The surface this binder covers lies mostly near the N-terminus of an FkbM family methyltransferase from Ruegeria. It takes in a short strand, a helix and the neighboring loops, and mixes aromatic and aliphatic side chains with several arginines. The binder is a 74-residue minibinder. All complexes described here are modeled, and the binding outcomes are predictions drawn from them, not measurements.

Target sequence: MASQREPYDVEVFGGQKCRLYPSDNWAERRVITGSQFFDLDERQSLANHISQGSGDYVFVDAGANVGLYTLWVRSVAQKLGRNLKALVVEPDPVNKARLGTNLAANQASEVIHCDKALSDKPGEVWFESANLGDRGHAKVAESGDLCVQAIPLLDAIRDAGLTKVDAMKMDIEGQETRVLRAFFEDAPREIWPEVLLIEIKHSDDGLDEVLNKAGYVASFANNTNGVYRLNESTASGGTKE

Starting binder: MKYMADFFPPLNRPGEAVFFVYPEEDEEKNQPPQDVPDSLLVPVEGEWVEFEAEVEGRRRRVRVNLRTRELEIL

Backbone model:
């Protein structure tokens, strides 16, 4: 009764403390197995972006799960002397509890948590939270055992007091196109992320159309994720120097 | 059909590694985790190692690529 396998209290990314449950969370299993097995190319793209500037770095982790991407960005920002500000969005009760533990273990007071689900409009959304033992794949459904409040992405950013976004990771289980369409329609250009990392494993053609119309160009893609940058030719009023 | 492995040393149990076997097509369909001596994870040829492990409830001789995490039943 005392010899349980999980959780594991580990240090990852060269200094970030986590409490991980690798049996029921895919991302946690990848990270504890070896950080090179967890979205290495995607994480390098973020690290490269962080390295290209100085001062404040603002990260939004939409669908933050247990916080691993935010902790990765935090580790890079610390090494490079950037002042991180972050918003994590995670409505699932199990994931948000684990996220909270992981943030507290690092005293990550620069990270603001939104426990609402992202949508194109306020209201309520339902999830199926008990899905086959992998908490990283909770999905939005027409009905389910979990109901949470919904918030548009722009409102979540503004409620967090953020006035720009340098990079955003988005993995919100099929809601990406709907959320981003509303965001690009409503948000002032100053808030548009310079870099978008989006989970595309099950995406349809609508996402590409929304991104292309907004002026984002893919700089990297694999079967699971795409990294997109805002094309400076679409940023009207951009600095000419 | 095609299998993969994840493994890491248990941080609270020196000398043993936690070992997962899963189908390549669906990483969510893990088989129960098992312990293997971490000494078995030392490469024999290139980055492949060979040992016995459970696959679908039966003990099998397997080889695992430590870099790619590919698992082959021998």
């Amino acid at each position: 009764m005392a010899s349980q396998r999980e959780p594991y209290d580990v240090e990852v990314f060269g200094g970030q403390k986590c409490r991980l449950y690798p049996s029921d969370n895919w991302a946690e299993r990848r990270v504890i197995t070896g950080s090179q097995f967890f979205d290495l190319d995607e994480r390098q793209s973020l690290a490269n972006h962080i390295s290209q500037g100085s001062g404040d770095y603002v990260f939004v982790d939409a669908g933050a799960n247990v916080g691993l991407y935010t902790l990765w960005v935090r580790s890079v920002a610390q090494k490079l002397g950037r002042n991180l500000k972050a918003l994590v969005v995670e409505p699932d009760p199990v994931n948000k509890a684990r996220l909270g533990t992981n943030l507290a273990a690092n005293q990550a007071s620069e990270v603001i948590h939104c426990d609402k689900a992202l949508s194109d409009k306020p209201g309520e959304v339902w999830f199926e939270s008990a899905n086959l033992g992998d908490r990283g794949h909770a999905k939005v459904a027409e009905s389910g055992d979990l109901c949470v409040q919904a918030i548009p992405l722009l409102d979540a950013i503004r409620d967090a007091g953020l006035t720009k976004v340098d990079a955003m990771k988005m993995d919100i289980e099929g809601q990406e196109t709907r959320v981003l369409r509303a965001f690009f329609e409503d948000a002032p250009r100053e808030i548009w992320p310079e870099v978008l990392l989006i989970e595309i494993k099950h995406s349809d053609d609508g996402l590409d159309e929304v991104l292309n119309k907004a002026g984002y160009v893919a700089s990297f893609a694999n079967n699971t994720n795409g990294v997109y940058r805002l094309n400076e030719s679409t940023a009207s009023g951009g600095t000419k120097e | 059909m095609k299998y993969m492995a994840d493994f890491f040393p248990p941080l609270n149990r020196p000398g043993e590694a936690v070992f997962f076997v899963y189908p390549e097509e669906d990483e969510e369909k893990n088989q129960p985790p098992q312990d293997v001596p971490d000494s078995l994870l030392v490469p024999v040829e290139g980055e492949w190692v060979e040992f016995e492990a459970e696959v679908e409830g039966r003990r099998r001789r397997v080889r695992v690529n430590l870099r790619t995490r590919e698992l082959e039943i021998l």

At the outset, binder F8, P10 and V18 gather around target Y8, with F8 also touching target I32. Binder L11 rests on target V10, binder N30 hydrogen-bonds to target R29, and binder D35 forms a salt bridge with target R5. Each mutant is compared with the parent sequence, meaning the best design so far. Substitutions always refer to the binder.

## Q31P+D38L

Can you tell whether Q31P+D38L compromises binding?

Result: It doesn't; predicted binding strengthens, and this mutant becomes the parent sequence. Neither loop position had a steady target contact. Now P31 grazes target R29, while L38 still makes none. Elsewhere, binder N12 settles against target Y8, and the backbone of binder K29 hydrogen-bonds to target R29. Proline may steady the loop, but the two substitutions cannot be credited separately.

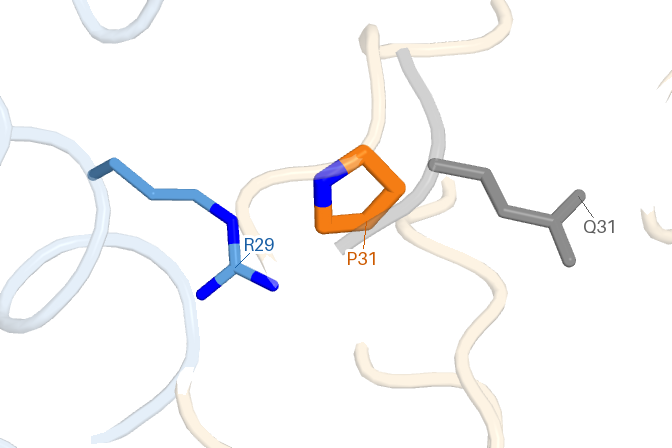
Q31P (old binder overlaid on the new pose) near target R29, with the old side chain gray, the new one orange and target residues blue. Only one of the repeated predictions is pictured each time, with dashes for its possible hydrogen bonds; a bond that most other predictions lack is treated as absent in the text.

## F8N+Y22V

Does F8N+Y22V make the binder–target association less stable?

Result: Yes, it is predicted to be far less stable. In the parent sequence, F8 on the first strand lies against target Y8, V10 and I32, and Y22 on the second brushes target R29. The mutant has no reliable pose. A small polar asparagine seems ill suited to that hydrophobic patch, though two rings disappear at once and either could matter.

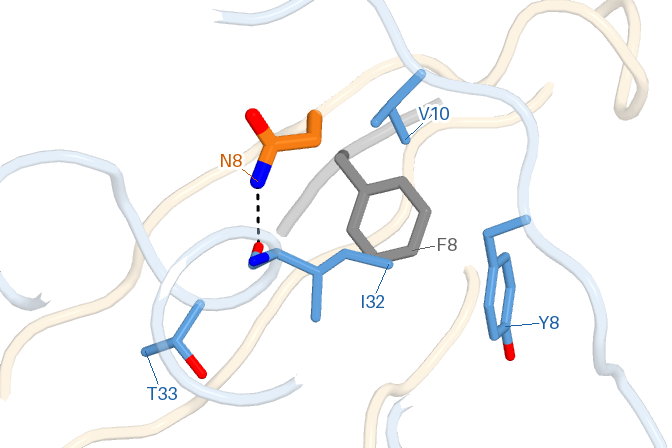
F8N with target Y8, V10, I32 and T33.

## E28Q

Relative to the parent sequence, is the E28Q mutant a tighter or a looser binder?

Result: Neither; predicted affinity is about the same, and E28 stays. Glutamate and glutamine at this loop position both lean on target W26. Their shapes are similar, so the contact apparently does not need the charge.

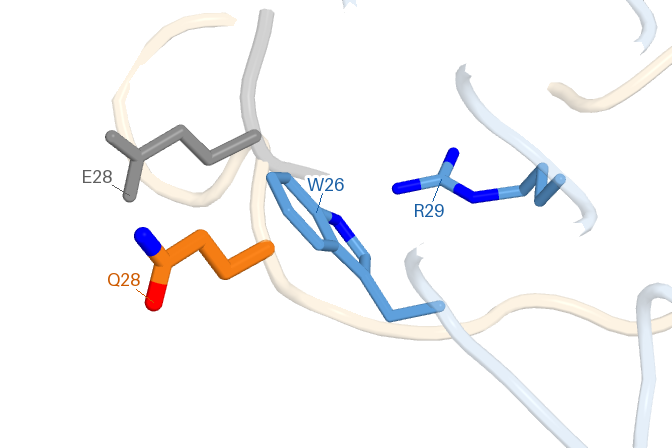
E28Q with target W26 and R29.

## D6A

Would you say D6A compromises binding?

Result: Yes, predicted binding weakens. Binder D6, on the first strand, rests against target T33, and with alanine the binder cannot be placed with confidence. An acid may suit the neighborhood of target R29 and R30, but that remains an inference.

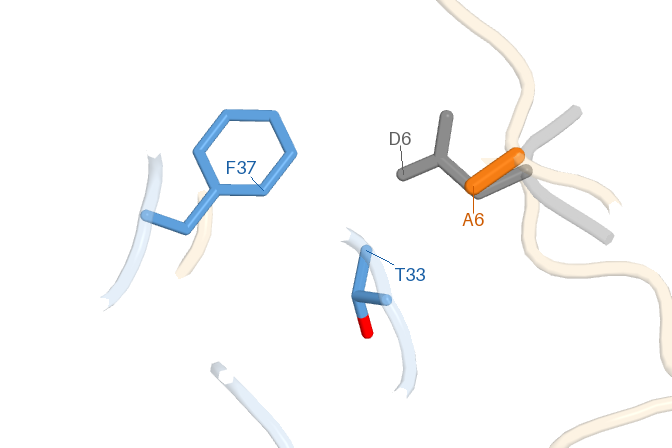
D6A with target T33 and F37.

## P33K

Does P33K make the association less stable?

Result: Yes, its computed stability falls. In its loop, binder P33 contacts target S3 and Y8 and shares a backbone hydrogen bond with S3. Lysine only skims target A2, Y8 and I32, and the pose shifts. Binder Y22 gains target F37, but binder D6 leaves target T33 and binder F20 leaves target P22 and R29. Proline's rigidity may help hold the binder in register.

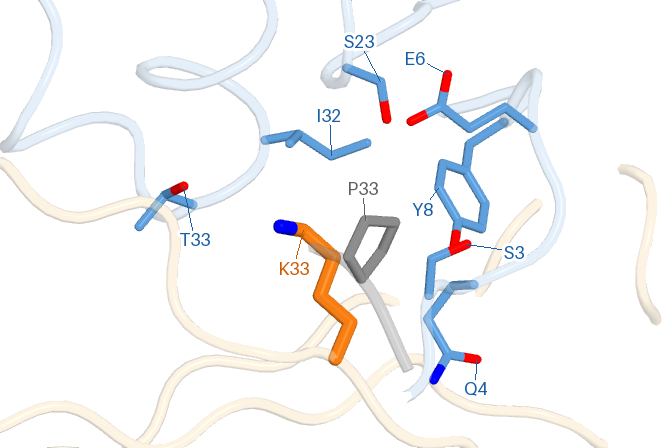
P33K with target S3, Y8 and I32.

## D6P+L11S

Is D6P+L11S tighter or looser than the parent sequence?

Result: Looser, by prediction. Binder P6 keeps the contact with target T33 and adds F37. In the following loop, S11 retains leucine's backbone hydrogen bond to target D9 and adds another, but gives up its packing against D9 and V10. Binder E27 also gains a salt bridge with target R30. These gains evidently fall short, and either substitution could be responsible.

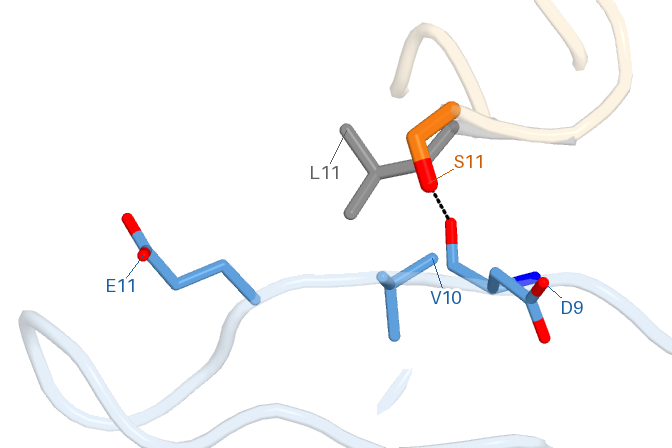
L11S with target D9, V10 and E11.

## E16K

Can you tell whether E16K compromises binding?

Result: It does in the model. Binder E16, on the second strand, forms a salt bridge with target R5, whereas lysine finds no lasting partner. Binder P33 gains contact with that arginine, but binder D35 loses a hydrogen bond to target Y8. Reversing the charge beside an arginine is the likely cost.

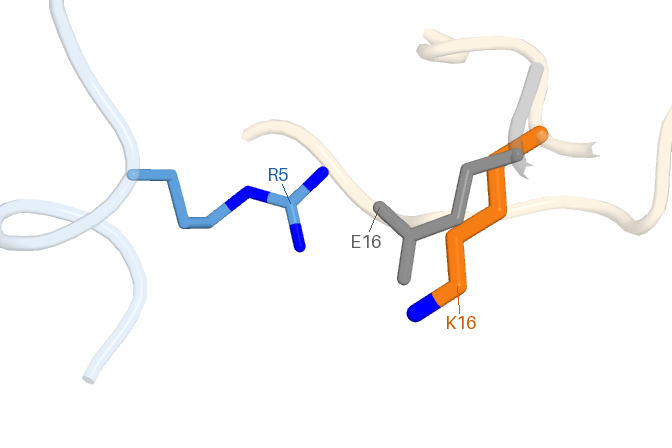
E16K with target R5.

## F8W+P32F

Does F8W+P32F destabilize the association?

Result: Yes, the predicted loss is large. Binder F8 fitted against target Y8, V10 and I32, while P32 in the loop had no steady contact. No trustworthy pose emerges for the mutant. Tryptophan may be too bulky for the patch, or replacing proline may disturb the loop.

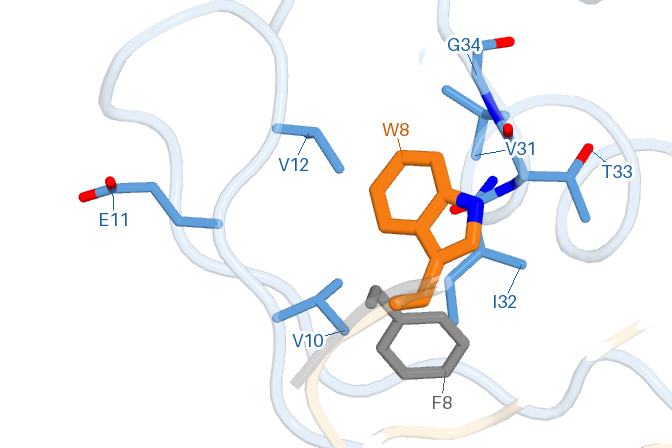
F8W (mutant overlaid on the earlier pose) with target V10, V31, I32 and T33.

## F8S+P32A

Compared with the parent sequence, is F8S+P32A tighter or looser?

Result: It is predicted to be looser. Serine loses target Y8 and only grazes V10 and I32, and A32, like the proline, has no steady contact. The pose moves: binder R13, Y22 and P31 find new contacts, while binder D6 leaves target T33 and binder F20 leaves target P22 and R29. Phenylalanine seems to fit position 8 better than smaller or larger replacements, although each came with a second substitution.

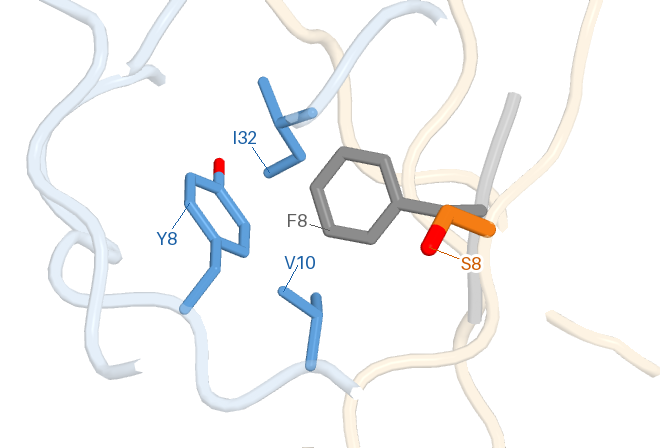
F8S with target Y8, V10 and I32.

## E27I

Would you say E27I compromises binding?

Result: Yes, modeled binding is weaker. Neither glutamate nor isoleucine at this loop position touches the target steadily, so the contacts do not explain the loss.

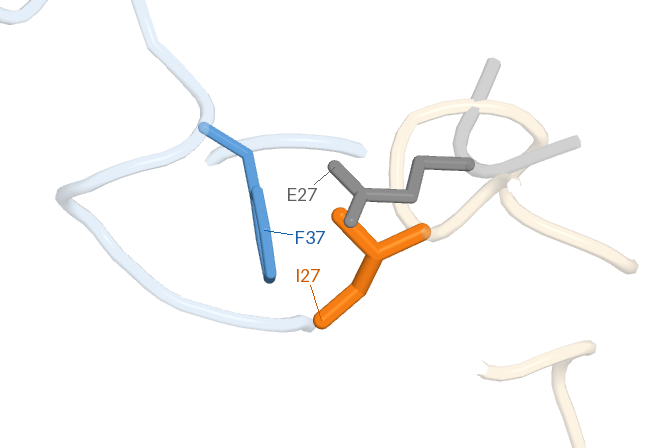
E27I with target F37.

## Y22F

Does Y22F make the association less stable?

Result: No, it is predicted to become far more stable, and Y22F joins the parent sequence. Tyrosine on the second strand only brushed target R29, whereas phenylalanine packs against it. Binder D6 now meets that arginine too, and binder N30 hydrogen-bonds to the backbone of target P22. Arginine's long stem and flat tip suit an aromatic neighbor, and removing the hydroxyl may let the ring sit more snugly.

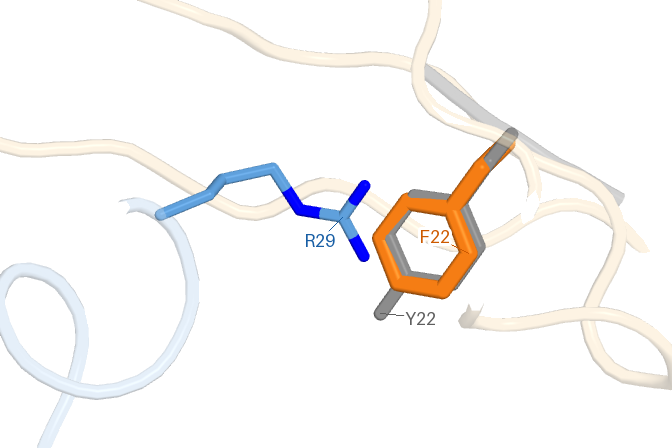
Y22F (old binder overlaid on the new pose) with target R29.

## P33L+D35E

Against this parent sequence, is P33L+D35E tighter or looser?

Result: Much looser, by prediction. Binder P33 touched target R5 and Y8, with a backbone hydrogen bond to R5; leucine keeps only Y8. On the third strand, E35 trades aspartate's hydrogen bond to target Y8 for packing and a salt bridge with R5. Binder N30 loses its hydrogen bonds to target R29 and the P22 backbone. As with P33K, losing proline may unsettle the loop, though D35E could contribute.

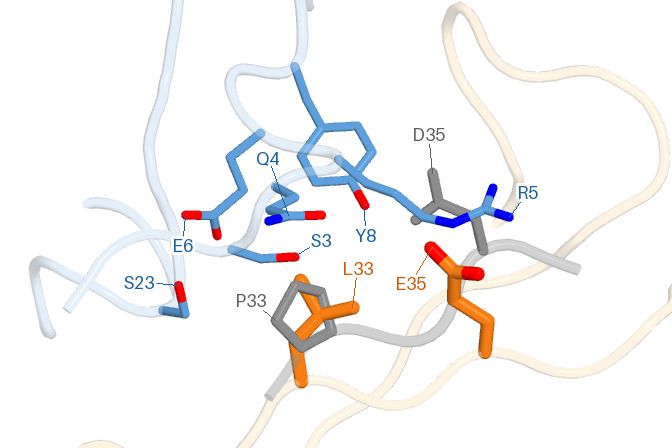
P33L+D35E with target R5 and Y8.

## L11P

Can you tell whether L11P compromises binding?

Result: It doesn't; predicted binding strengthens, and L11P is carried forward. Leucine contacted target D9 and V10 and made a backbone hydrogen bond to D9. Proline, which has no backbone NH, lies against target Y8 instead. Binder F7 gains packing and a backbone hydrogen bond with target T33, and binder F8 trades target V10 for P22. Binder D6 leaves target T33, and binder N12 loses a hydrogen bond to the target P7 backbone. A third consecutive proline may stiffen the loop in a favorable shape, which serine would not do.

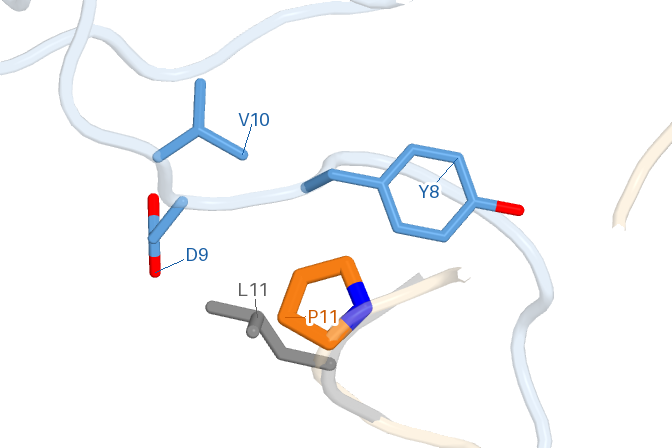
L11P (old binder overlaid on the new pose) with target Y8, D9 and V10.

## P11K+D35G

Does P11K+D35G make the association less stable?

Result: Yes, far less stable in the model. Binder P11 lay against target Y8 and binder D35 paired with target R5, but neither replacement holds a contact. Binder N12 and R13 also let go of target Y8, and binder P33 of target R5. Both anchors suffer together, so the loss cannot be assigned to one substitution.

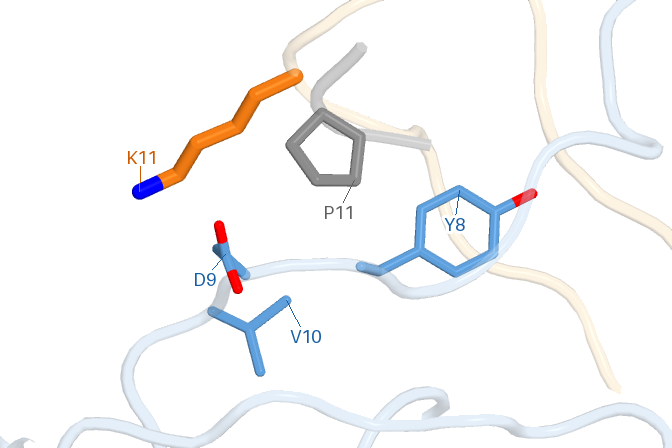
P11K with target Y8, D9 and V10.

## F20V

Relative to the parent sequence, is F20V tighter or looser?

Result: Looser, as computed. From the second strand, binder F20 spans target P22, S23 and R29, while valine reaches only R29. Binder D6 gains target R30 and T33, but binder F7 loses target T33 and binder N12 loses target Y8. Valine is hydrophobic but appears too short to cover this surface.

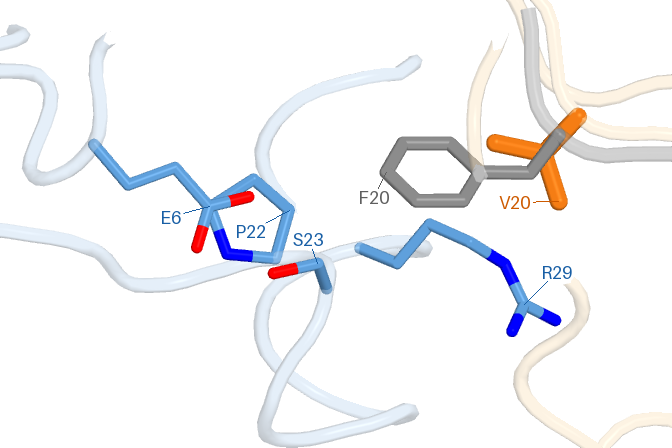
F20V with target P22, S23 and R29.

## F20A

Would you say F20A compromises binding?

Result: Yes, predicted binding weakens greatly. Of the ring's three partners, alanine keeps only a faint touch on target R29. Binder F7 again loses target T33, and binder R69 leaves target R30. New contacts from binder D6, R13 and N30 do not compensate. The decline from phenylalanine to valine to alanine suggests that size matters here.

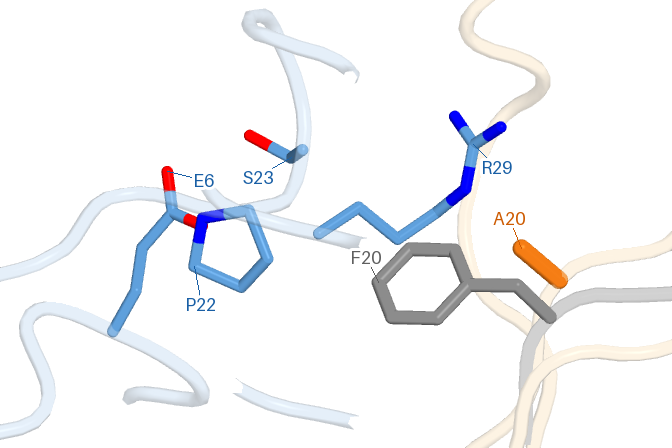
F20A with target P22, S23 and R29.

## R69E

Does R69E make the association less stable?

Result: Yes, predicted stability drops. Binder R69, on the seventh strand, packs against target R30 and F37 despite the like charge of R30. Glutamate keeps F37 and forms a salt bridge with R30. Binder D6 and P11 gain contacts as well, but binder F7 loses its packing and hydrogen bond with target T33. That rearrangement may outweigh the better charge match.

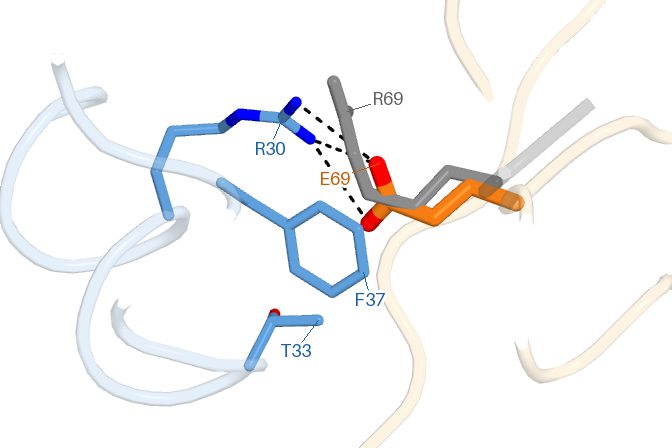
R69E with target R30, T33 and F37.

## What this target wants

The best design carries L11P+Y22F+Q31P+D38L. It has a confidently modeled interface and is predicted to bind far better than the start.

Final binder: MKYMADFFPPPNRPGEAVFFVFPEEDEEKNPPPQDVPLSLLVPVEGEWVEFEAEVEGRRRRVRVNLRTRELEIL

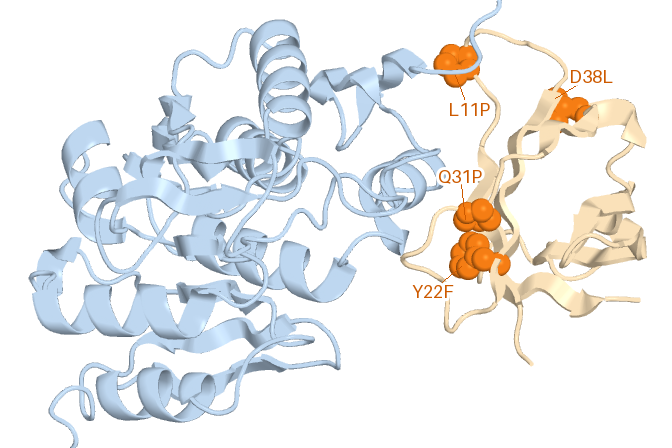
The whole final complex, with the target pale blue, the binder pale orange and side chains that differ from the start as orange spheres.

The predictions favor phenylalanine at binder position 8, against target Y8, P22 and I32, and at position 20, across target P22, S23 and R29. They also favor it over tyrosine at position 22, although that ring's contact with target R29 is not a steady feature of the final model. Proline is preferred at binder position 11, where it joins P10, N12 and R13 around target Y8, and at position 33, beside target R5.

Among polar residues, the predictions favor acids at binder position 6, facing target R29 and R30, and at positions 16 and, less certainly, 35, near target R5. Binder E27 is also worth keeping and pairs with target R30 in the final model. Binder N30 supplies hydrogen bonds to target R29 and the G133 backbone, while position 28 tolerates glutamine against target W26.

They disfavor shrinking F20, replacing F8 or P33, and putting lysine near target R5. They also caution against adding a salt bridge at the expense of contacts elsewhere, such as the hold of binder F7 on target T33.